# Reading a helical face: a minibinder on a VHS domain

Here is the chemical problem. The target surface is built mostly from helices, and it mixes two characters. Part of it is greasy, with a tryptophan, an isoleucine, methionines and leucines that are best buried against other greasy groups. Threaded through that are glutamates, asparagines and an arginine, which want charge partners or hydrogen bonds. A binder has to satisfy both at once.

The target is a VHS domain-containing protein from Mesangiospermae, the large group that holds most flowering plants. VHS domains are best known from proteins that help sort cargo between membranes.

Target sequence: MAASDLVNAATNENLKEVDWGKNIQICELVAKHHGQGKDVIKSVKKRLRSKNTNVQLFSVMLLEMLLNNCGEHIHMQIIDNRVLPLLVKIVKKKTQMPVEERIFLLLEAVQTLVGGASGKFPQYYYAYCDLMVCTLNS

The binder is a minibinder of 67 residues, and it begins as this.

Starting design: MFYGKEFRSELKRILEKSEGKTEAEVAAELRALAAKYGAPITAADLLKLYRYYKKEGPEAVAILFRD

This is the structural model for those sequences.
């Protein structure tokens, strides 16, 4: 099964709640096969662009799972595929409030976890700071 | 998830000790856990995880608790 098929199933608009089984399956795939991380992240990025709030929300939740369970390689894929600018854009649009809040909290947590501006992946800190400036000005 | 070792240990303990408890009892423990550590995961998400754990067994969720 292609990585995009798994991601589409885990983020399907008809899901009533998060599908832990599908999310875990994707995390196991990426953890075993680091080469799959790129395709998974590209698919997540595509799903994050959805106008459907549920699809966006489940995509953020899948991203959380990947960040927690798939090691350092996933950070490189998130950064290289420009997922962080998309997350910032979603929050700045202020059209999908439950999704916006979840992204904000995710970026806050991840930038702390990876050491902020002085850490190995300061891009998370810069994305978080961009949102902090926006929040203070609104 | 931003979740450190303490959150993961507490969640694992709740799931492992859930044998013989009602879903309502487990839900209360998961609400307390979510309140203690905050977002981004919610108590509702954790309850869904508990139901998945009960259905599929501990090995199905093992990746969530690796260091």
């Amino acid at each position: 099964m292609a990585a995009s098929d798994l991601v589409n199933a885990a983020t399907n608009e008809n899901l009533k709640e998060v599908d832990w089984g599908k999310n875990i399956q994707i995390c196991e795939l990426v953890a075993k096969h680091h080469g799959q991380g790129k395709d998974v992240i590209k698919s997540v990025k595509k799903r994050l662009r959805s106008k459907n709030t549920n699809v966006q929300l489940f995509s953020v939740m899948l991203l959380e799972m990947l960040l927690n369970n798939c090691g350092e390689h996933i950070h490189m894929q998130i950064i290289d595929n420009r997922v962080l600018p998309l997350l910032v854009k979603i929050v700045k649009k202020k059209t999908q409030m439950p999704v916006e809040e979840r992204i904000f909290l995710l970026l806050e947590a991840v930038q702390t976890l990876v050491g902020g501006a002085s850490g190995k992946f300061p891009q998370y800190y810069y994305a978080y700071c961009d949102l902090m400036v926006c929040t203070l000005n609104s | 998830m931003f979740y450190g070792k303490e959150f993961r240990s507490e969640l694992k303990r709740i799931l492992e000790k859930s044998e013989g408890k009602t879903e309502a009892e487990v839900a209360a423990e998961l609400r307390a856990l979510a309140a203690k550590y905050g977002a981004p995961i919610t108590a509702a998400d954790l309850l869904k995880l508990y139901r998945y754990y009960k259905k599929e067994g501990p090995e199905a969720v093992a990746i969530l608790f690796r260091d």

On the target, the site runs along Trp20, Gly21, Ile24, Cys27 and Glu28, then Met61, Glu64, Met65, Asn68 and Asn69, then Arg102, Leu105, Leu106, Ala109 and Leu113, with Glu17 and Val18 in a loop at the edge. The binder meets it with its first few residues, the loop around Pro40 and Ile41, helix 3, and helix 4 near its end. Keep in mind that every structure and every binding effect here comes from calculation, not from the bench.

We take the variants in order, each set against the best design so far, which I call the parent.

## p.Phe2Asn with p.Leu64Phe

The predicted effect of p.Phe2Asn and p.Leu64Phe on binding is unfavorable, so the starting design remains the parent. In that parent, the binder's Phe2, in the opening loop, rests against Ala109 of the target, while Leu64, in helix 4, sits against Trp20, Ile24 and Met65. In the variant, neither new side chain has a position the model trusts. Asparagine is polar where phenylalanine was greasy, and phenylalanine is bulkier than leucine, so either substitution could plausibly be at fault. The pair doesn't tell us which.

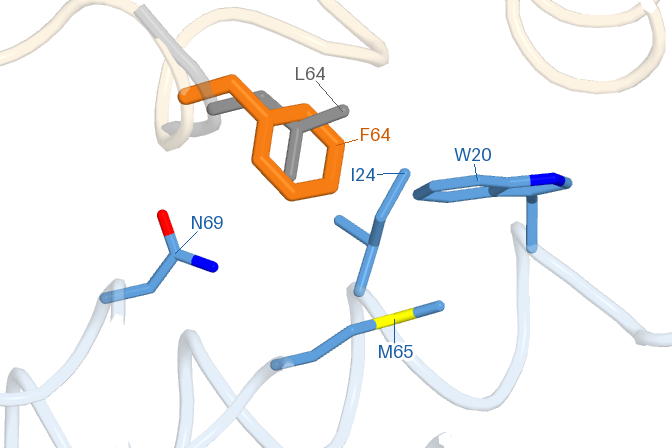
Close-up of p.Leu64Phe, with the old side chain in gray, the new one in orange and the target's Trp20, Ile24, Met65 and Asn69 in blue. Each close-up shows one of several predicted models, with close polar atoms joined by dashes; only those that persist from model to model count as bonds in the text.

## p.Gly4Asn with p.Ala35Arg

Introduced into the parent, p.Gly4Asn and p.Ala35Arg are predicted to tighten binding to the target, and this variant becomes the new parent. Position 4 is in the opening loop and position 35 is in helix 2. Neither has a steady contact with the target, before or after. What changes is next door: the binder's Phe2 now reaches Met65, and Tyr3 reaches Leu67 and Val110. The contacts don't explain how the substitutions bring this about, or which of them matters.

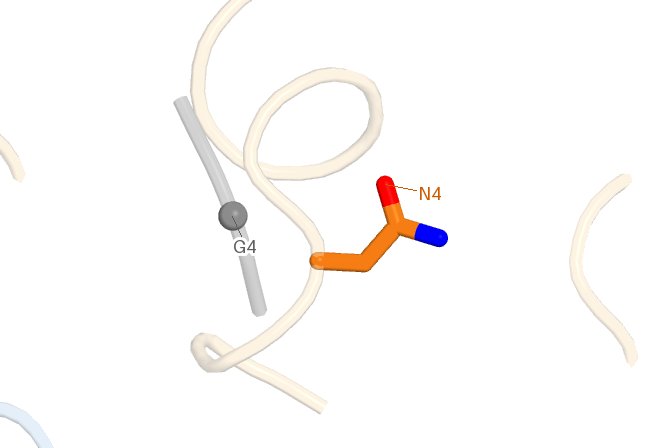
Close-up of p.Gly4Asn, with no target residue close enough to be drawn.

## p.Tyr3Arg with p.Arg66Ala

Due to p.Tyr3Arg and p.Arg66Ala, the interaction is predicted to be undermined, and the parent stays. The parent's Tyr3 lies against Leu67, Asn68, Leu106, Ala109, Val110 and Leu113 of the target. Arginine in its place keeps only a faint touch on Asn68. At the other end of the binder, the side chain of Arg66 hydrogen-bonds to the backbone of Asn69, and alanine has nothing to offer there. Phe2 also loses Asn68. A charged side chain is probably a poor match for so greasy a patch, but the loss at position 66 may contribute too.

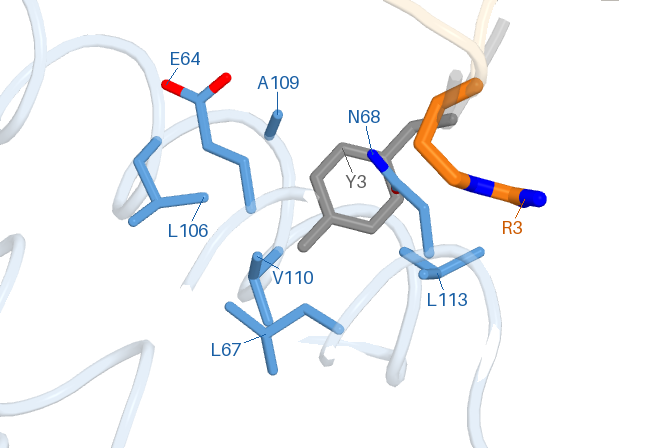
Close-up of p.Tyr3Arg, with the target's Glu64, Leu67, Asn68, Leu106, Ala109, Val110 and Leu113.

## p.Leu49Ile

In terms of predicted binding, p.Leu49Ile is a large step backward from the parent, which is kept. Leu49 is in helix 3 and packs against the target's Trp20. With isoleucine, the model can no longer place the side chain with confidence. The two residues have the same atoms and are similarly greasy, so the difference presumably lies in shape: isoleucine branches closer to the backbone.

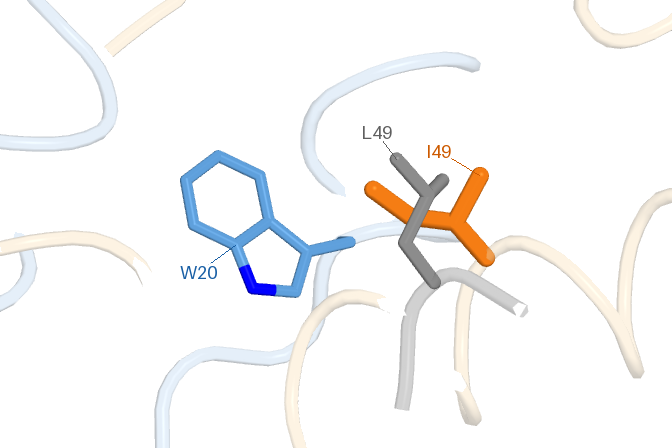
Close-up of p.Leu49Ile, with the target's Trp20.

## p.Lys48Thr

For p.Lys48Thr, the predicted effect on binding is favorable, and the variant becomes the parent. One residue along helix 3 from Leu49, the parent's lysine lies against Glu17 of the target. Threonine still touches Glu17 and adds Trp20. One might expect a lysine beside a glutamate to be worth keeping, yet the model shows no salt bridge between them. Threonine is shorter and uncharged, which may suit a spot shared between an acid and an aromatic ring.

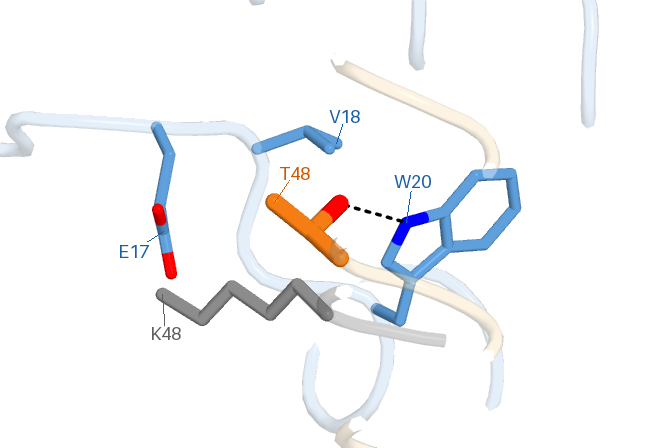
Close-up of p.Lys48Thr, with the target's Glu17, Val18 and Trp20.

## p.Thr42Phe with p.Leu49Val

Introduced into the parent, p.Thr42Phe and p.Leu49Val are predicted to loosen binding to the target by a wide margin, so the parent stands. Thr42, in the loop before helix 3, only grazes Arg102. Phenylalanine packs against both Arg102 and Leu105, and Val49 still meets Trp20. The binder's Arg51 even gains a salt bridge with Glu17. Against that, Pro40 loses Leu105, Ile41 loses Trp20 and Asp45 loses Val18. The bulk of the new ring may crowd its neighbors, but with two substitutions at once that remains a guess.

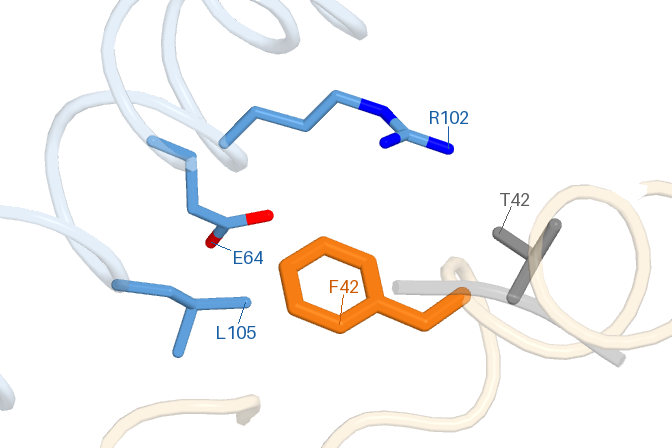
Close-up of p.Thr42Phe, with the target's Glu64, Arg102 and Leu105.

## p.Leu49Val with p.Tyr52Leu

Due to p.Leu49Val and p.Tyr52Leu, the interaction is predicted to be badly undermined, and the parent is unchanged. Both positions are in helix 3. Leu49 covers Trp20, and Tyr52 spans Trp20, Gly21 and Ile24. Neither replacement settles into a reliable position. Leucine is greasy but lacks the flat ring of tyrosine, which may matter beside Trp20. Since valine arrives at the same time, the cost of losing Tyr52 can't be read off on its own.

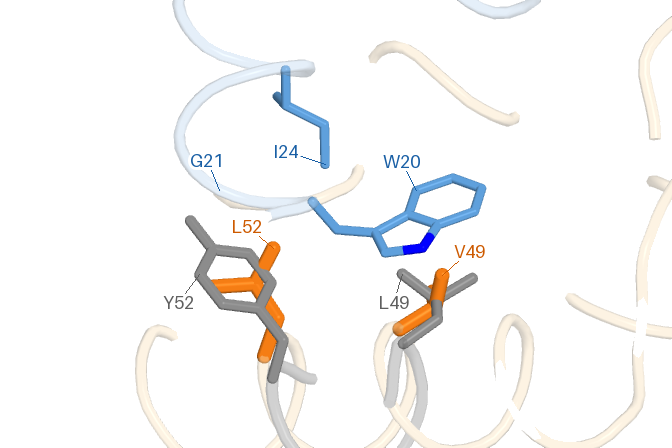
Close-up of p.Tyr52Leu and p.Leu49Val, with the target's Trp20, Gly21 and Ile24.

## p.Met1His, p.Pro40Asp and p.Leu64Asp

In terms of predicted binding, p.Met1His, p.Pro40Asp and p.Leu64Asp together are a large step backward from the parent, which is retained. In the parent, Met1 packs against Glu64, and Pro40 against Glu64 and Leu105, with Pro40's backbone also hydrogen-bonded to Arg102. Leu64 sits on Trp20, Ile24 and Met65. None of the three replacements is placed with confidence. The likely trouble is negative charge, brought close to Glu64 at one position and in among greasy residues at another. How the blame divides is unknown.

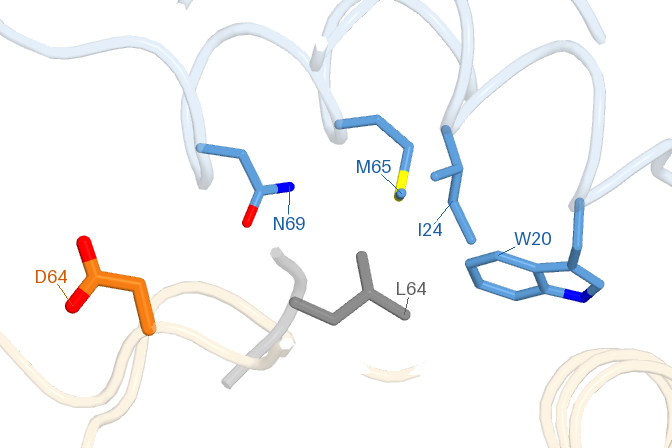
Close-up of p.Leu64Asp, laid onto the earlier design's pose, with the target's Trp20, Ile24, Met65 and Asn69.

## p.Ile41Pro

For p.Ile41Pro, the predicted effect on binding is unfavorable, and the parent keeps its place. Ile41, in the loop leading into helix 3, packs against Trp20. Proline loses that contact and merely brushes Arg102. It is greasy too, but smaller, and probably can't cover the tryptophan in the same way.

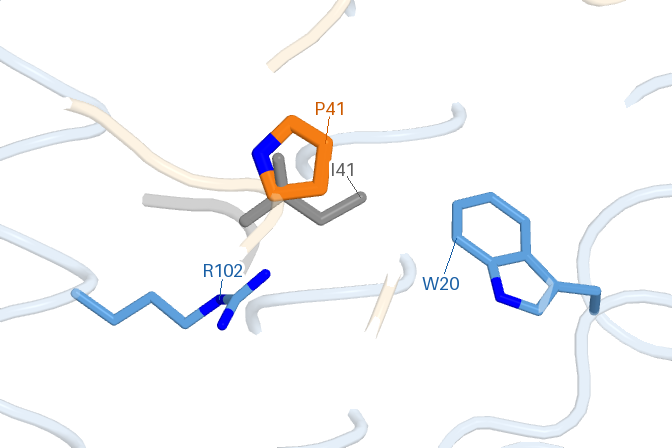
Close-up of p.Ile41Pro, with the target's Trp20 and Arg102.

## p.Leu49Ser

Introduced into the parent, p.Leu49Ser is predicted to loosen binding to the target greatly, so the parent carries on. We are back at the helix 3 residue that packs against Trp20. Serine is small and polar, with little to bury against an aromatic ring, and the model finds no dependable position for it.

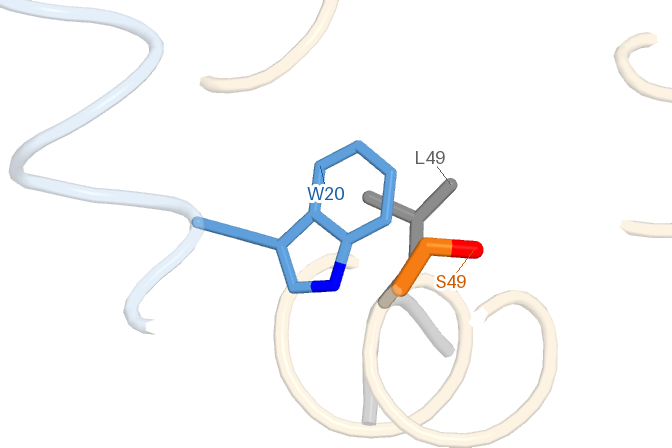
Close-up of p.Leu49Ser, with the target's Trp20.

## p.Leu49Val

Due to p.Leu49Val, the interaction is predicted to be heavily undermined, and the parent remains. This is the valine we have met twice in company, now alone. Its contact with Trp20 is no longer confidently modelled. Valine is greasy but one carbon shorter than leucine, so it probably fills the space less well. The single substitution also shows that valine at 49 is enough for a large predicted loss, without help from position 42 or 52.

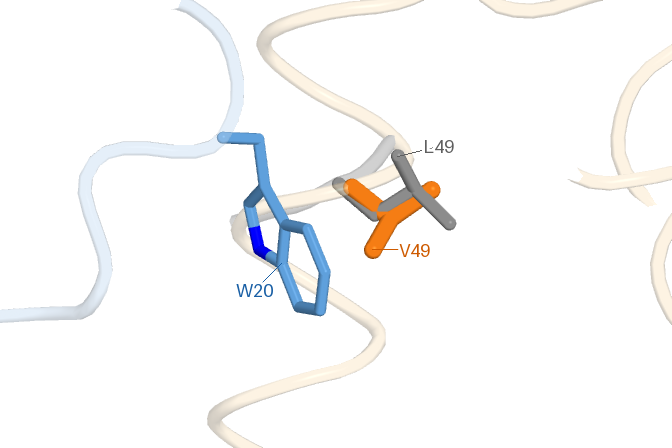
Close-up of p.Leu49Val, with the target's Trp20.

## p.Phe2Ala, p.Asp45His and p.Leu49Asn

In terms of predicted binding, p.Phe2Ala, p.Asp45His and p.Leu49Asn together are a large step backward from the parent, which stays. By now Phe2 packs against Trp20, Met65 and Asn68. Asp45, near the start of helix 3, touches Val18, forms a salt bridge with Arg102 and hydrogen-bonds to Trp20 through its backbone. Leu49 is on Trp20 as before. All three replacements lack a trusted position. Each removes something the parent uses: a large ring, a negative charge, a greasy side chain. The variant can't rank those losses.

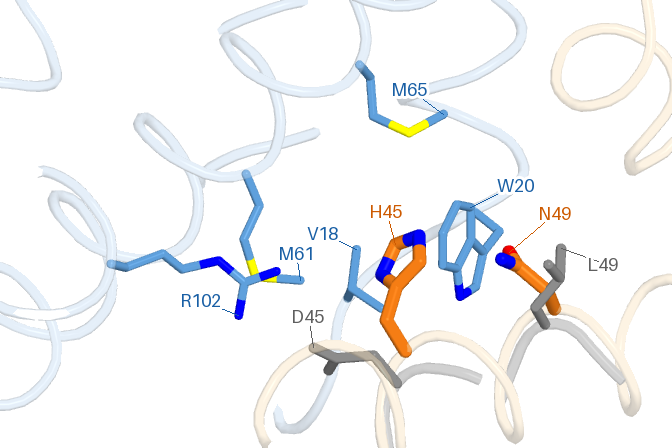
Close-up of p.Asp45His and p.Leu49Asn, laid onto the earlier design's pose, with the target's Val18, Trp20, Met61, Met65 and Arg102.

## p.Phe2Glu with p.Pro40Leu

For p.Phe2Glu and p.Pro40Leu, the predicted effect on binding is strongly unfavorable, and the parent is kept. Glutamate at position 2 gives up Trp20, Met65 and Asn68 for a glancing touch on Leu113. Leucine at 40 keeps Leu105 and gains Ala109, but loses Glu64 and the backbone hydrogen bond to Arg102. Between them, Tyr3 loses its backbone hydrogen bond to Asn68 and its packing on Leu106 and Val110. A charged group where a greasy ring belongs is a plausible cause, though not an isolated one.

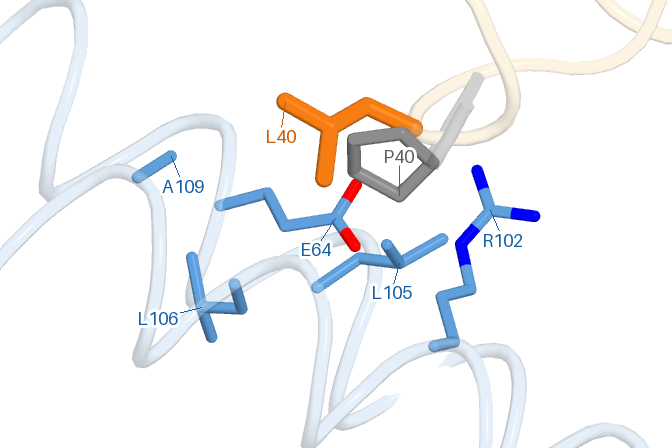
Close-up of p.Pro40Leu, with the target's Glu64, Arg102, Leu105, Leu106 and Ala109.

## p.Lys17Glu, p.Ala44Ser and p.Asp45Glu

Introduced into the parent, p.Lys17Glu, p.Ala44Ser and p.Asp45Glu are predicted to tighten binding to the target, and this variant becomes the parent. Positions 17, in helix 1, and 44, in helix 3, have no steady contact with the target before or after. At 45, glutamate keeps the salt bridge with Arg102, the backbone hydrogen bond to Trp20 and the packing on Val18, and it adds Met61. Glutamate has the same charge as aspartate on a longer side chain, which may explain the extra reach. Nearby, Thr48 gains a hydrogen bond to Glu17, while Tyr3 loses Val110. Position 45 has the clearest contact story, but the credit belongs to the trio.

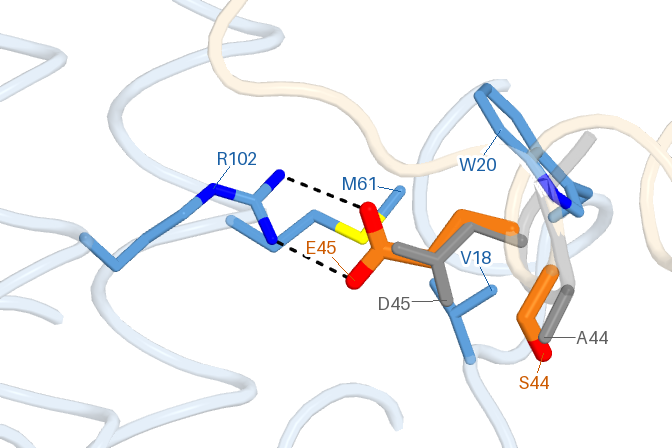
Close-up of p.Asp45Glu and p.Ala44Ser, with the target's Val18, Trp20, Met61 and Arg102.

## p.Tyr3Asn

Due to p.Tyr3Asn, the interaction is predicted to be undermined, and the parent holds. Tyr3 now hydrogen-bonds to Glu64, packs on Glu64 and Asn68, and hydrogen-bonds to Asn68 through its backbone. Asparagine makes a hydrogen bond to Asn68 and touches Asn68 and Leu113, but it loses Glu64. Pro40's backbone hydrogen bond to Arg102 goes as well. Asparagine can still hydrogen-bond, so what it probably lacks is the size of the aromatic ring.

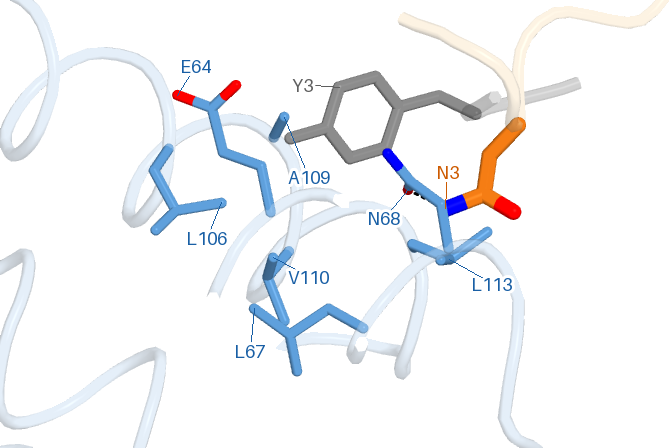
Close-up of p.Tyr3Asn, with the target's Glu64, Leu67, Asn68, Leu106, Ala109, Val110 and Leu113.

## p.Pro40Glu

In terms of predicted binding, p.Pro40Glu is a large step backward from the parent, which remains. Glutamate keeps Leu105 but loses the packing on Glu64 and the backbone hydrogen bond to Arg102. Two negative charges side by side repel, which probably makes this a poor neighbor for Glu64. Arg102 is close by, yet no salt bridge to it appears.

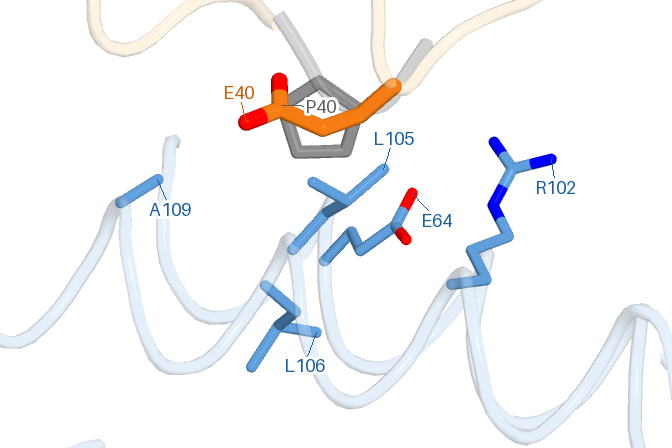
Close-up of p.Pro40Glu, with the target's Glu64, Arg102, Leu105, Leu106 and Ala109.

## p.Leu49Met with p.Ile63Lys

For p.Leu49Met and p.Ile63Lys, the predicted effect on binding is strongly unfavorable, so the parent stays. Methionine still packs against Trp20. In helix 4, Ile63 touches Ile24, Cys27 and Glu28; lysine drops Cys27 but forms a salt bridge with Glu28. Elsewhere, Thr48 exchanges its hydrogen bond to Glu17 for one to Trp20, and Leu64 gains Met65. Glu45, however, loses Val18 and its backbone hydrogen bond to Trp20. The contacts don't fully account for so large a loss. They do show that a new salt bridge is no guarantee of a better prediction.

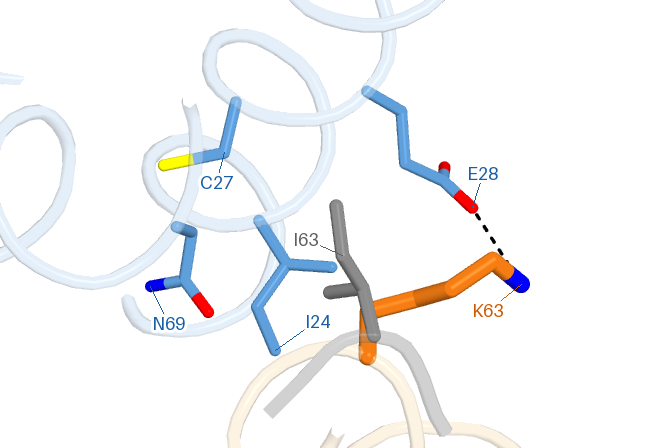
Close-up of p.Ile63Lys, with the target's Ile24, Cys27, Glu28 and Asn69.

## p.Phe2Ser with p.Pro40Trp

Introduced into the parent, p.Phe2Ser and p.Pro40Trp are predicted to loosen binding to the target, and the parent is unchanged. Tryptophan at 40 keeps every contact proline had: Glu64, Leu105 and the backbone hydrogen bond to Arg102. Serine at 2 is another matter, giving up Trp20 and Met65 for a faint touch on Asn68. Met1 moves onto Trp20 and Leu64 gains Met65, while Glu45 loses Val18. Serine is too small and polar to replace a greasy ring, so position 2 is the likelier weak point, though the pair leaves that open.

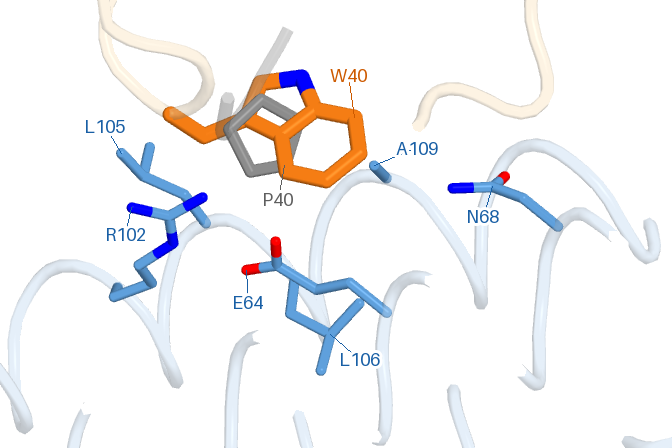
Close-up of p.Pro40Trp, with the target's Glu64, Asn68, Arg102, Leu105, Leu106 and Ala109.

## The design we end with

The best design is therefore the parent that came out of the p.Lys17Glu, p.Ala44Ser and p.Asp45Glu variant. It also carries p.Gly4Asn, p.Ala35Arg and p.Lys48Thr, and it is predicted to bind far better than the starting design.

Final design: MFYNKEFRSELKRILEESEGKTEAEVAAELRALARKYGAPITASELLTLYRYYKKEGPEAVAILFRD

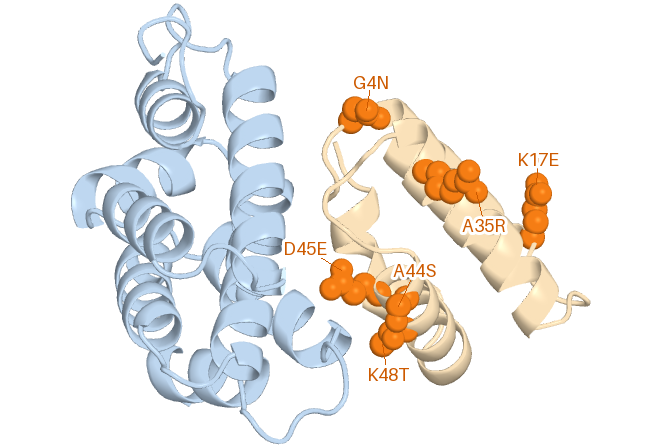
The whole final complex, with the target in pale blue, the binder in pale orange and the side chains that differ from the start as orange spheres.

## What this target wants from a binder

The predictions favor a greasy core around the target's Trp20. Leu49 is its most tested member: isoleucine, valine and serine each bring a large predicted loss on their own, and asparagine and methionine appear only in variants that also lose. Ile41 belongs here too, since proline alone is worse. Tyr52, Ile63 and Leu64 look like parts of the same core, but their substitutions were only tried in company.

At the opening loop, the predictions favor aromatic rings. Asparagine at Tyr3 is worse by itself, and arginine is worse in a pair. Every replacement of Phe2, whether small, polar or charged, sits in a losing variant, though never alone.

Around the rim, charge has to match its neighbor. An acid at 45 faces Arg102, and the longer glutamate arrives with a gain shared by two other substitutions. Proline at 40 sits beside Glu64, where glutamate is strongly disfavored. At 48, a compact threonine is preferred to lysine.

What to avoid, then, is polar or charged groups in the greasy core, acids beside Glu64, and the assumption that a similar side chain will do. Remember also that some predicted gains came with substitutions that never touch the target, and the contacts don't tell us why.